# Mutating a helical minibinder against a DUF4145 protein

The target was a DUF4145 domain-containing protein from Thermotogaceae, possibly a single domain of it: MKRGEKVLSFVKFEKELESAYRERLAAVKRPEETGDVFIEFAIKFLSRVNPAITKDHSDQIVFEPESEDGYRLSPQLEQILGNEVLTKSDLPAILKRMALNAAHRRKSLLSNTERTDLFRLQERPDQR

The starting design was an 85-residue minibinder: HPPPTLAEAEARLQQLREDMAELKEMLAMVQEAEREWLEEGGGDEELKEQIEAGYKIVAHLSKPYAPAYAQAQRDYEAAKRRAAQ

Here is the predicted structure of the unmutated complex.
């Protein structure tokens, strides 16, 4: 038994998606696309956790990039997952990591767009 | 909405098998934790709570697999029939 680790972990499912998720986030060009990528991959992850969860549940995951957790689940989706999964497993932390990665990418895209607009043509974007 | 192709139905069956194997692995981890907890005298209340939650989580997550697998098998057989036409 390893101290500090939870008895159950969904990290294996997270690891299986991580490379593709990072690639998809890196490829988006507009800030608003980051939420779509997050929701798509959150569904892929949750479907591994519970097969009753499908693409039809996509509108039950809300991307909230300005919030502390970065996301919110509908009460219906929380019921499907179950209280022990939501309070006694690492699933919420995994979703939070995914959401914050998308939120950080979104913020980066917003910053690049603002600097490019501010220093058009004859001025180079901030190179730092 | 559209019925799965044969390849999609085969992939679904394979994914469900892999997920069910992962649940069995999770159950084994809970059972291992329980054995260790008992060997140490059974006094660690935080570990006891985690073990109990683990059994409940595995039981809860296991419930949808039988009907999901049965449906995936039906989809596979239907897709086989369509591909043979």
């Amino acid at each position: 038994m390893k101290r500090g680790e939870k008895v159950l972990s969904f990290v294996k499912f997270e690891k299986e998606l991580e490379s593709a998720y990072r690639e998809r986030l890196a490829a988006v060009k507009r800030p608003e696309e980051t939420g779509d990528v997050f929701i798509e991959f959150a569904i892929k992850f949750l479907s591994r956790v519970n097969p009753a969860i499908t693409k039809d549940h996509s509108d039950q995951i809300v991307f909230e990039p300005e919030s502390e957790d970065g996301y919110r689940l509908s009460p219906q989706l929380e019921q499907i997952l179950g209280n022990e999964v939501l309070t006694k497993s690492d699933l919420p932390a995994i979703l939070k990591r995914m959401a914050l990665n998308a939120a950080h990418r979104r913020k980066s895209l917003l910053s690049n767009t603002e600097r490019t607009d501010l220093f058009r043509l004859q001025e180079r974007p901030d190179q730092r | 909405h559209p019925p799965p192709t044969l390849a999609e139905a085969e992939a679904r069956l394979q994914q469900l098998r892999e997920d069910m194997a992962e649940l069995k692995e999770m159950l084994a981890m809970v059972q291992e934790a329980e054995r260790e907890w008992l060997e140490e005298g059974g006094g660690d209340e935080e570990l006891k709570e985690q073990i109990e939650a683990g059994y409940k989580i595995v039981a809860h997550l296991s419930k949808p697999y039988a009907p999901a697998y049965a449906q995936a098998q039906r989809d596979y057989e239907a897709a086989k029939r369509r591909a043979a036409q």

The site combined exposed hydrophobic residues with charged neighbours. From binder helix 1, Met26 lay against target Leu8, Phe10 and Phe13, while Asp19 and Glu22 formed salt bridges with target Arg48 and Lys12, respectively. From helix 2, Ile57 and Leu61 covered target Leu8, Phe10, Val49 and Val85, His60 hydrogen-bonded to the target backbone, and Pro64, Tyr65 and Ala68 gathered around target Pro51.

All structures and changes in binding described here were computed, and none was checked by experiment. Each mutant was compared with its parent, the best design up to that point.

## 1. Ile57Phe

Ile57Phe was a far poorer predicted binder than the starting design. In helix 2, Ile57 had fitted against target Leu8, Glu84 and Val85. The mutant could not be placed reliably on the target, so its contacts were unknown, but a rigid aromatic ring may have been too bulky for this space.

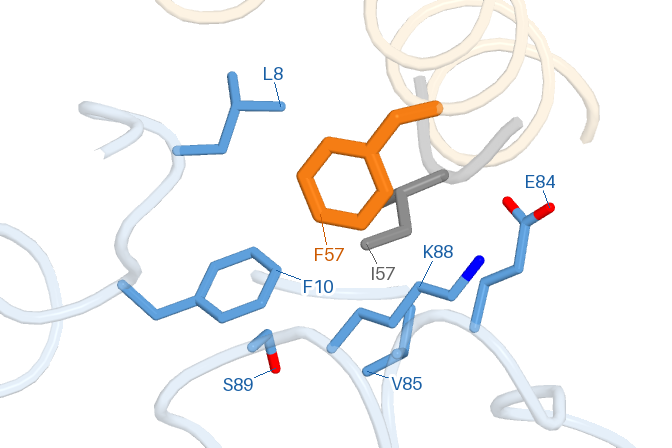
Ile57Phe near target Leu8, Glu84 and Val85, with the old side chain in gray, the new one in orange and target residues in blue. In every panel, a dashed line is a polar contact in that particular model; a bond that most other predictions lack is treated as absent in the text.

## 2. Gln15Ser

Gln15Ser lowered predicted affinity. Gln15, in helix 1, had rested against target Arg48, and the mutant gave no dependable bound structure. Serine may have been too short to replace that contact in this parent.

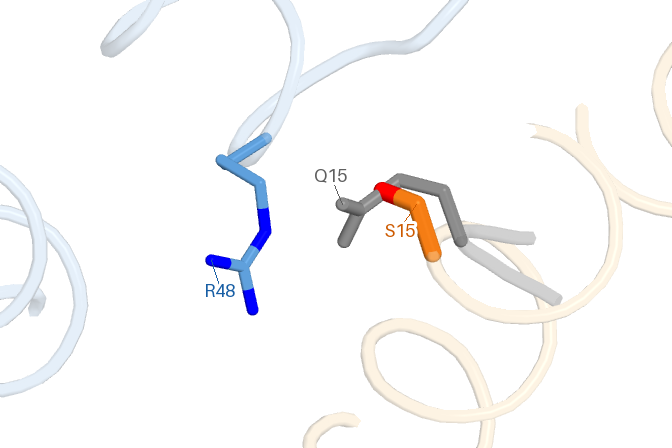
Gln15Ser beside target Arg48.

## 3. Arg12Glu + His60Arg

Arg12Glu + His60Arg was less likely to bind, by the model. Binder Arg12 had only grazed target Pro51, whereas His60 had hydrogen-bonded to the backbone of target Ile80 and Leu81 and touched Gly82. The mutant's placement was uncertain. Arginine may have been too long to reproduce the histidine's bonds, although the charge reversal at position 12 could also have contributed.

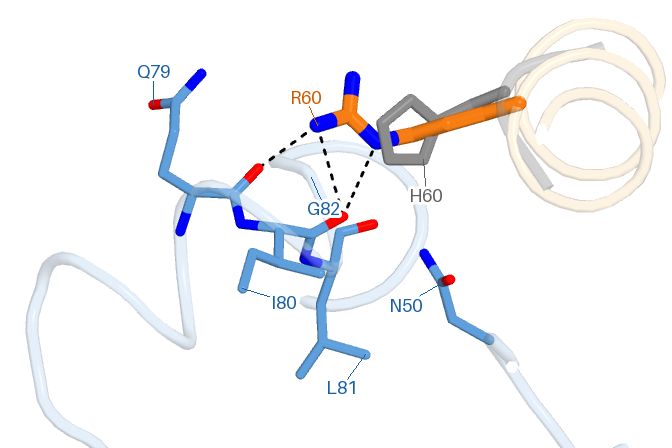
His60Arg near target Ile80, Leu81 and Gly82.

## 4. Asp19Gln + His60Val

With Asp19Gln + His60Val, predicted affinity was far lower, and no reliable complex emerged. Glutamine lacked the charge that had paired binder Asp19 with target Arg48, and valine's side chain could not replace the hydrogen bonds of His60. Both helices probably lost a polar anchor, but the two effects could not be separated.

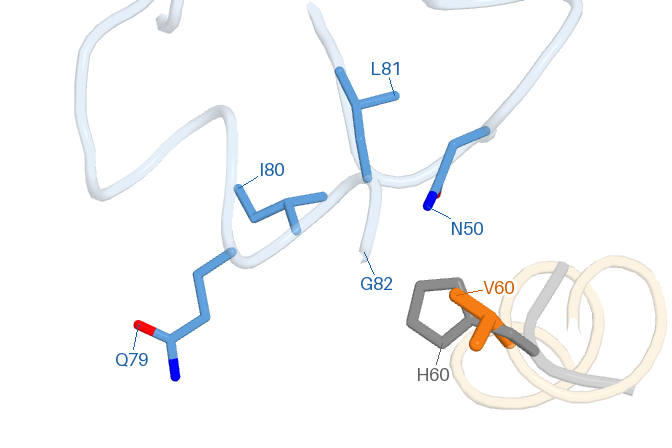
His60Val with target Asn50 and the stretch from Gln79 to Gly82.

## 5. Ile57Tyr

Ile57Tyr made the design far less likely to bind, by the model. Where isoleucine had met target Leu8, Glu84 and Val85, no trustworthy arrangement was found for tyrosine. Its resemblance to the phenylalanine result suggested that the ring's size and shape were the difficulty, with or without a hydroxyl.

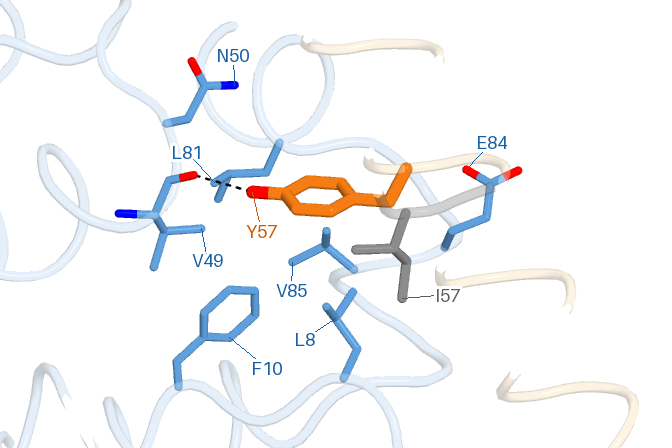
Ile57Tyr among target Leu8, Phe10, Glu84 and Val85.

## 6. Pro64Asp + Ala72Gly

Pro64Asp + Ala72Gly was a better predicted binder and became the parent. In helix 2, Pro64 had touched only target Pro51; Asp64 hydrogen-bonded to target Asn50 and lay along the loop from Asn50 to Ala52. Removing proline may also have eased the helix. Position 72 made no lasting contact in either form, so Asp64 was the likelier cause, though it was not tested alone.

Elsewhere, binder His1 gained a hydrogen bond to target Asp56 and binder Leu16 reached target Pro51, while binder Leu47 left target Met1.

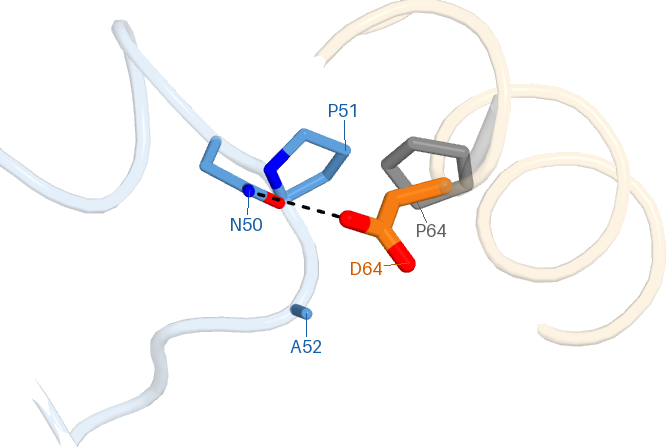
Pro64Asp beside target Asn50, Pro51 and Ala52.

## 7. Gln14Arg + Met29Ser

Gln14Arg + Met29Ser raised predicted affinity, and both helix 1 mutations were carried forward. Met29 had merely brushed target Val7, whereas the small hydroxyl-bearing Ser29 hydrogen-bonded to that loop residue's backbone. The new bond may have outweighed the packing lost by binder Leu16 on target Pro51 and binder Val30 on target Leu8. Position 14 had no stable contact before or after, but an indirect contribution remained possible.

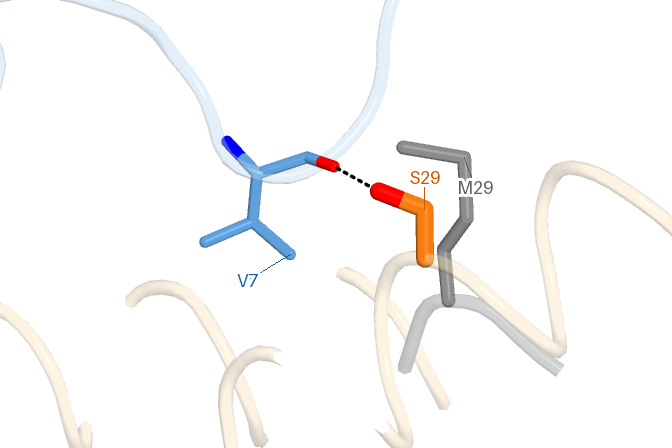
Met29Ser next to target Val7.

## 8. Glu36Asn + Glu46Leu

Glu36Asn + Glu46Leu was a poorer predicted binder. Neither binder position engaged the target consistently in the parent or the mutant, so the contacts did not explain the result.

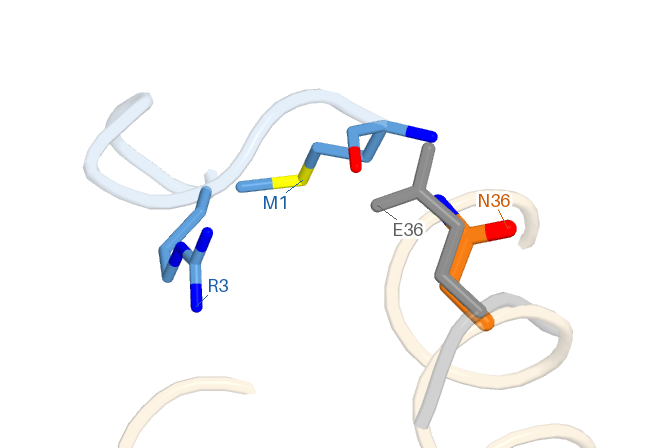
Glu36Asn with target Met1 and Arg3.

## 9. Arg12His + Gln15Arg

Predicted affinity was lower for Arg12His + Gln15Arg. Binder His12 gave up arginine's faint contact with target Pro51. Binder Arg15 still lay against target Arg48, as glutamine had, but now brought a positive charge close to it. Repulsion was a plausible cause, although neither mutation was examined separately.

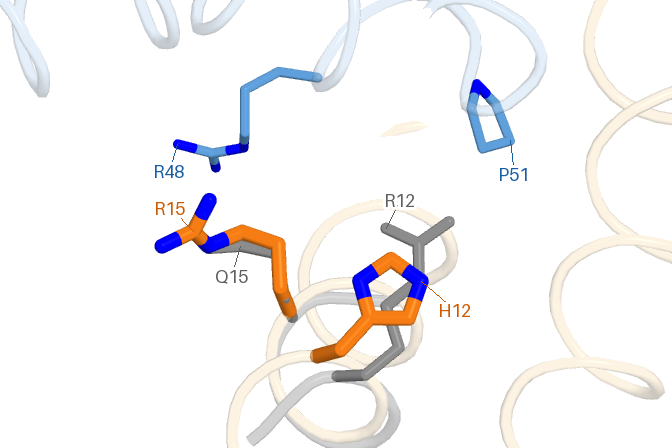
Gln15Arg and Arg12His with target Arg48 and Pro51.

## 10. Asp19Gly + Leu61Lys

Asp19Gly + Leu61Lys was a far poorer predicted binder. Glycine removed the salt bridge from position 19 to target Arg48. Binder Leu61 had covered target Phe10, Val49 and Asn50; lysine kept only Val49 and hydrogen-bonded to the Arg48 backbone. A charge in this largely hydrophobic spot was probably costly, though glycine could also have weakened helix 1. Binder Ser29 and His60 lost their bonds to target Val7 and Leu81, and new salt bridges from binder Glu22 and Glu25 did not compensate.

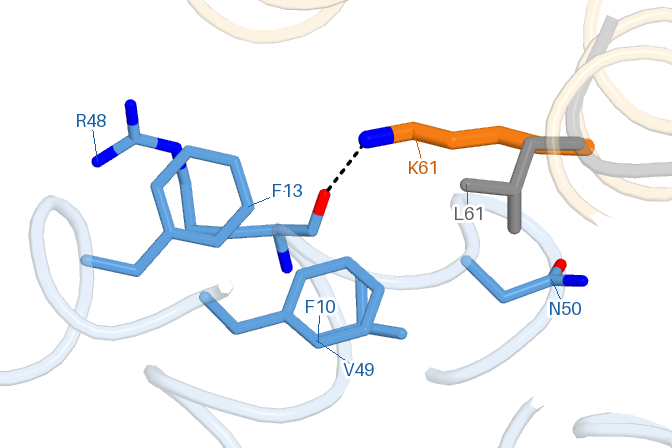
Leu61Lys among target Phe10, Arg48, Val49 and Asn50.

## 11. Ala68Val

Ala68Val was more likely to bind, by the model, and became the parent. In helix 2, alanine had reached only target Pro51, while valine covered Ala52 too. The extra methyl groups appeared to suit this nonpolar stretch of loop.

Binder Leu16 returned to target Pro51, and binder Tyr65 gained a hydrogen bond to the backbone of target Val49. The improvement came even though binder Gln15 and Asp19 lost packing on target Arg48 and binder Glu22 approached the like-charged target Glu16.

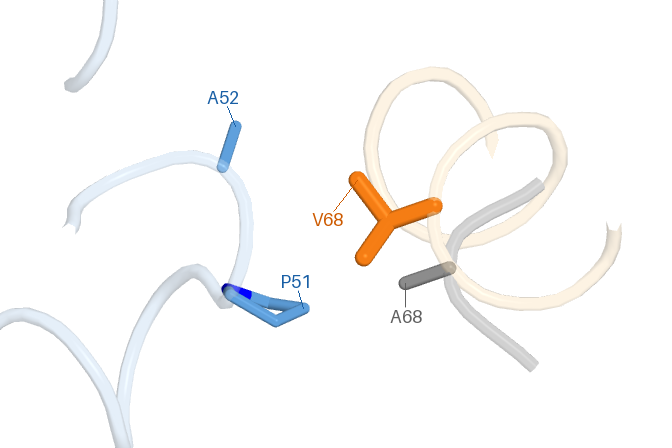
Ala68Val beside target Pro51 and Ala52.

## 12. His60Val

His60Val on its own lowered predicted affinity. Histidine had hydrogen-bonded to the backbone of target Ile80 and Leu81, whereas valine made no persistent contact. Renewed packing of binder Gln15 and Asp19 on target Arg48 did not offset this. The single mutation supported the inference that the imidazole's hydrogen bonds mattered.

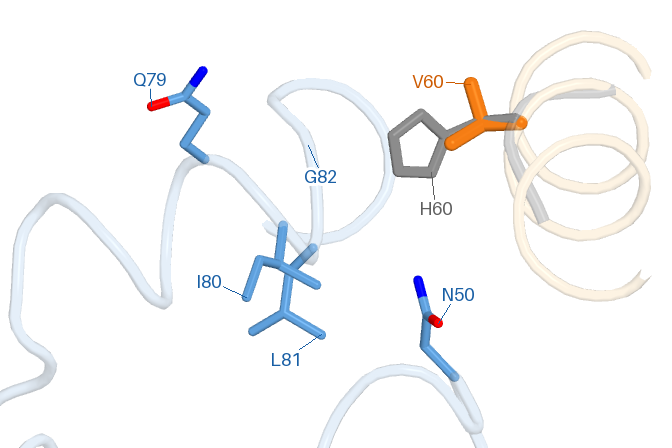
His60Val near target Ile80, Leu81 and Gly82.

## 13. Gln15Glu

Gln15Glu left predicted affinity about the same and was not kept. In this parent Gln15 scarcely reached target Arg48, and glutamate formed no stable contact despite its complementary charge. Binder Glu25 gained a salt bridge with target Lys12, while binder Tyr65 lost its hydrogen bonds to the target backbone.

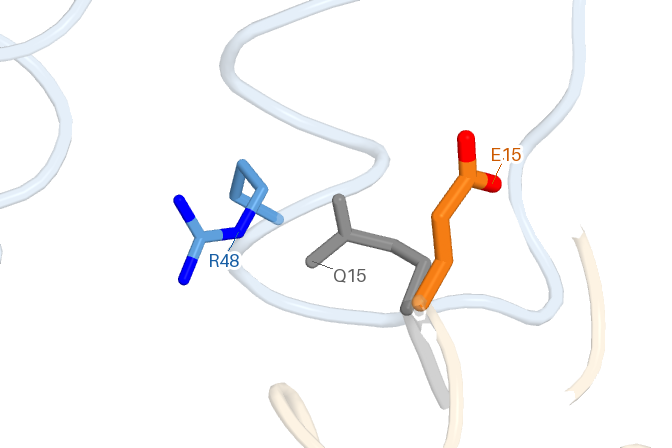
Gln15Glu with target Arg48.

## 14. Tyr65Ala

Tyr65Ala was a better predicted binder and was carried forward. In helix 2, tyrosine had hydrogen-bonded to the backbone of target Arg48 and Val49 and leaned on Pro51. Alanine kept only the Pro51 contact, and binder Glu25 gained a salt bridge with target Lys12. A small, helix-favoring residue may have let the binder settle more comfortably against the loop, outweighing the lost hydrogen bonds.

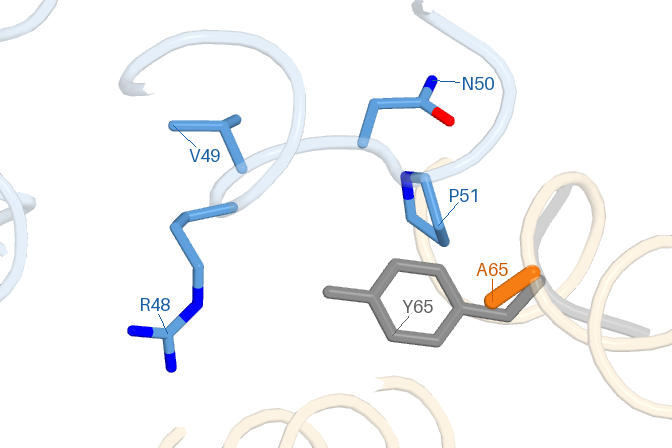
Tyr65Ala beside target Arg48, Val49, Asn50 and Pro51.

## 15. Glu25Trp + His60Leu

Glu25Trp + His60Leu was far less likely to bind, by the model, and its position on the target was unresolved. Tryptophan could not keep the salt bridge from binder Glu25 to target Lys12, nor could leucine supply histidine's bonds to target Ile80 and Leu81. The outcome agreed with the other His60 replacements, although tryptophan's share was unknown.

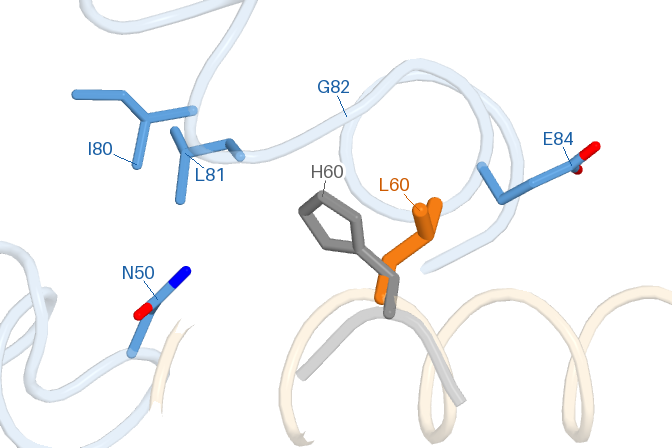
His60Leu, overlaid on the parent's pose, near target Ile80, Leu81 and Gly82.

## 16. Gln15Asp + Asp64His

With Gln15Asp + Asp64His, predicted affinity was essentially unchanged, and the parent was retained. Binder Asp15 lost glutamine's marginal contact with target Arg48. His64 exchanged aspartate's hydrogen bond to target Asn50 for packing on target Ile80. Among other shifts, binder His60 gained a bond to the backbone of target Gln79, while binder Ser29 lost its bond to target Val7. Gains and losses may have cancelled.

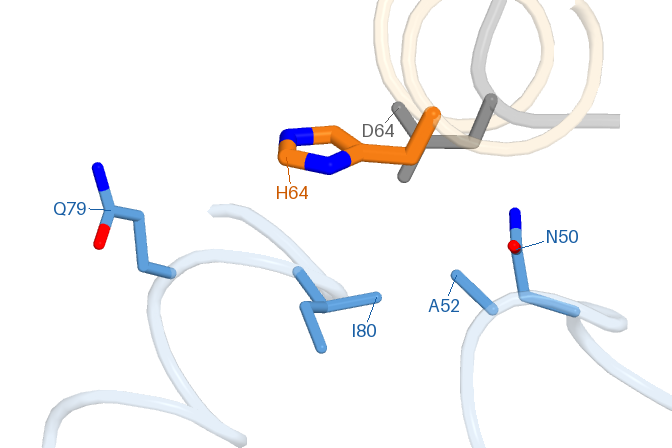
Asp64His with target Asn50, Ala52, Gln79 and Ile80.

## 17. Gln15Tyr

Gln15Tyr was a poorer predicted binder. Tyrosine lay against target Arg48, which glutamine had only skimmed, but binder Leu16 lost its contact with target Pro51. The ring may have gained its own contact at the expense of the neighbouring fit.

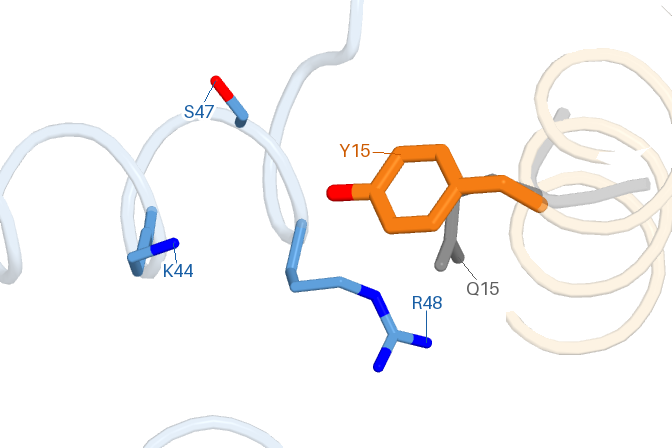
Gln15Tyr near target Lys44, Ser47 and Arg48.

## What this target wanted from a binder

The best design was mutant 14, which carried Gln14Arg + Met29Ser + Pro64Asp + Tyr65Ala + Ala68Val + Ala72Gly. It was a far better predicted binder than the start, and its interface was modelled with confidence.

Its sequence was: HPPPTLAEAEARLRQLREDMAELKEMLASVQEAEREWLEEGGGDEELKEQIEAGYKIVAHLSKDAAPVYAQGQRDYEAAKRRAAQ

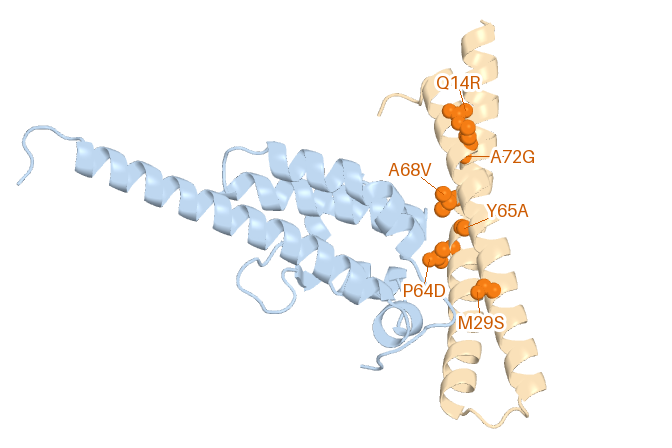
The final complex, with the target in pale blue, the binder in pale orange and side chains that differ from the start as orange spheres.

The predictions favored a hydrophobic centre of binder Met26, Val30, Ile57 and Leu61 over target Val7, Leu8, Phe10, Phe13, Val49 and Val85, although Met26 and Val30 were never varied. Beside it, they favored His60 for bonding to the backbone of target Ile80 and Leu81. Salt bridges joined binder Asp19 to target Arg48, binder Glu22 and Glu25 to target Lys12, and binder Lys56 to target Glu84.

Along the target's Pro51 loop, the predictions preferred compact nonpolar side chains, with alanine at binder position 65 and valine at 68. The short hydrogen-bonding residues Ser29 and Asp64 belonged to favorable pairs, though neither was isolated, and histidine at 64 was tolerated in a double mutant.

The predictions argued against aromatic rings at binder position 57, replacing His60, and serine or tyrosine at 15. Less directly, through double mutants, they also disfavored lysine at 61, removing the acid at 19, and placing a positive charge beside target Arg48.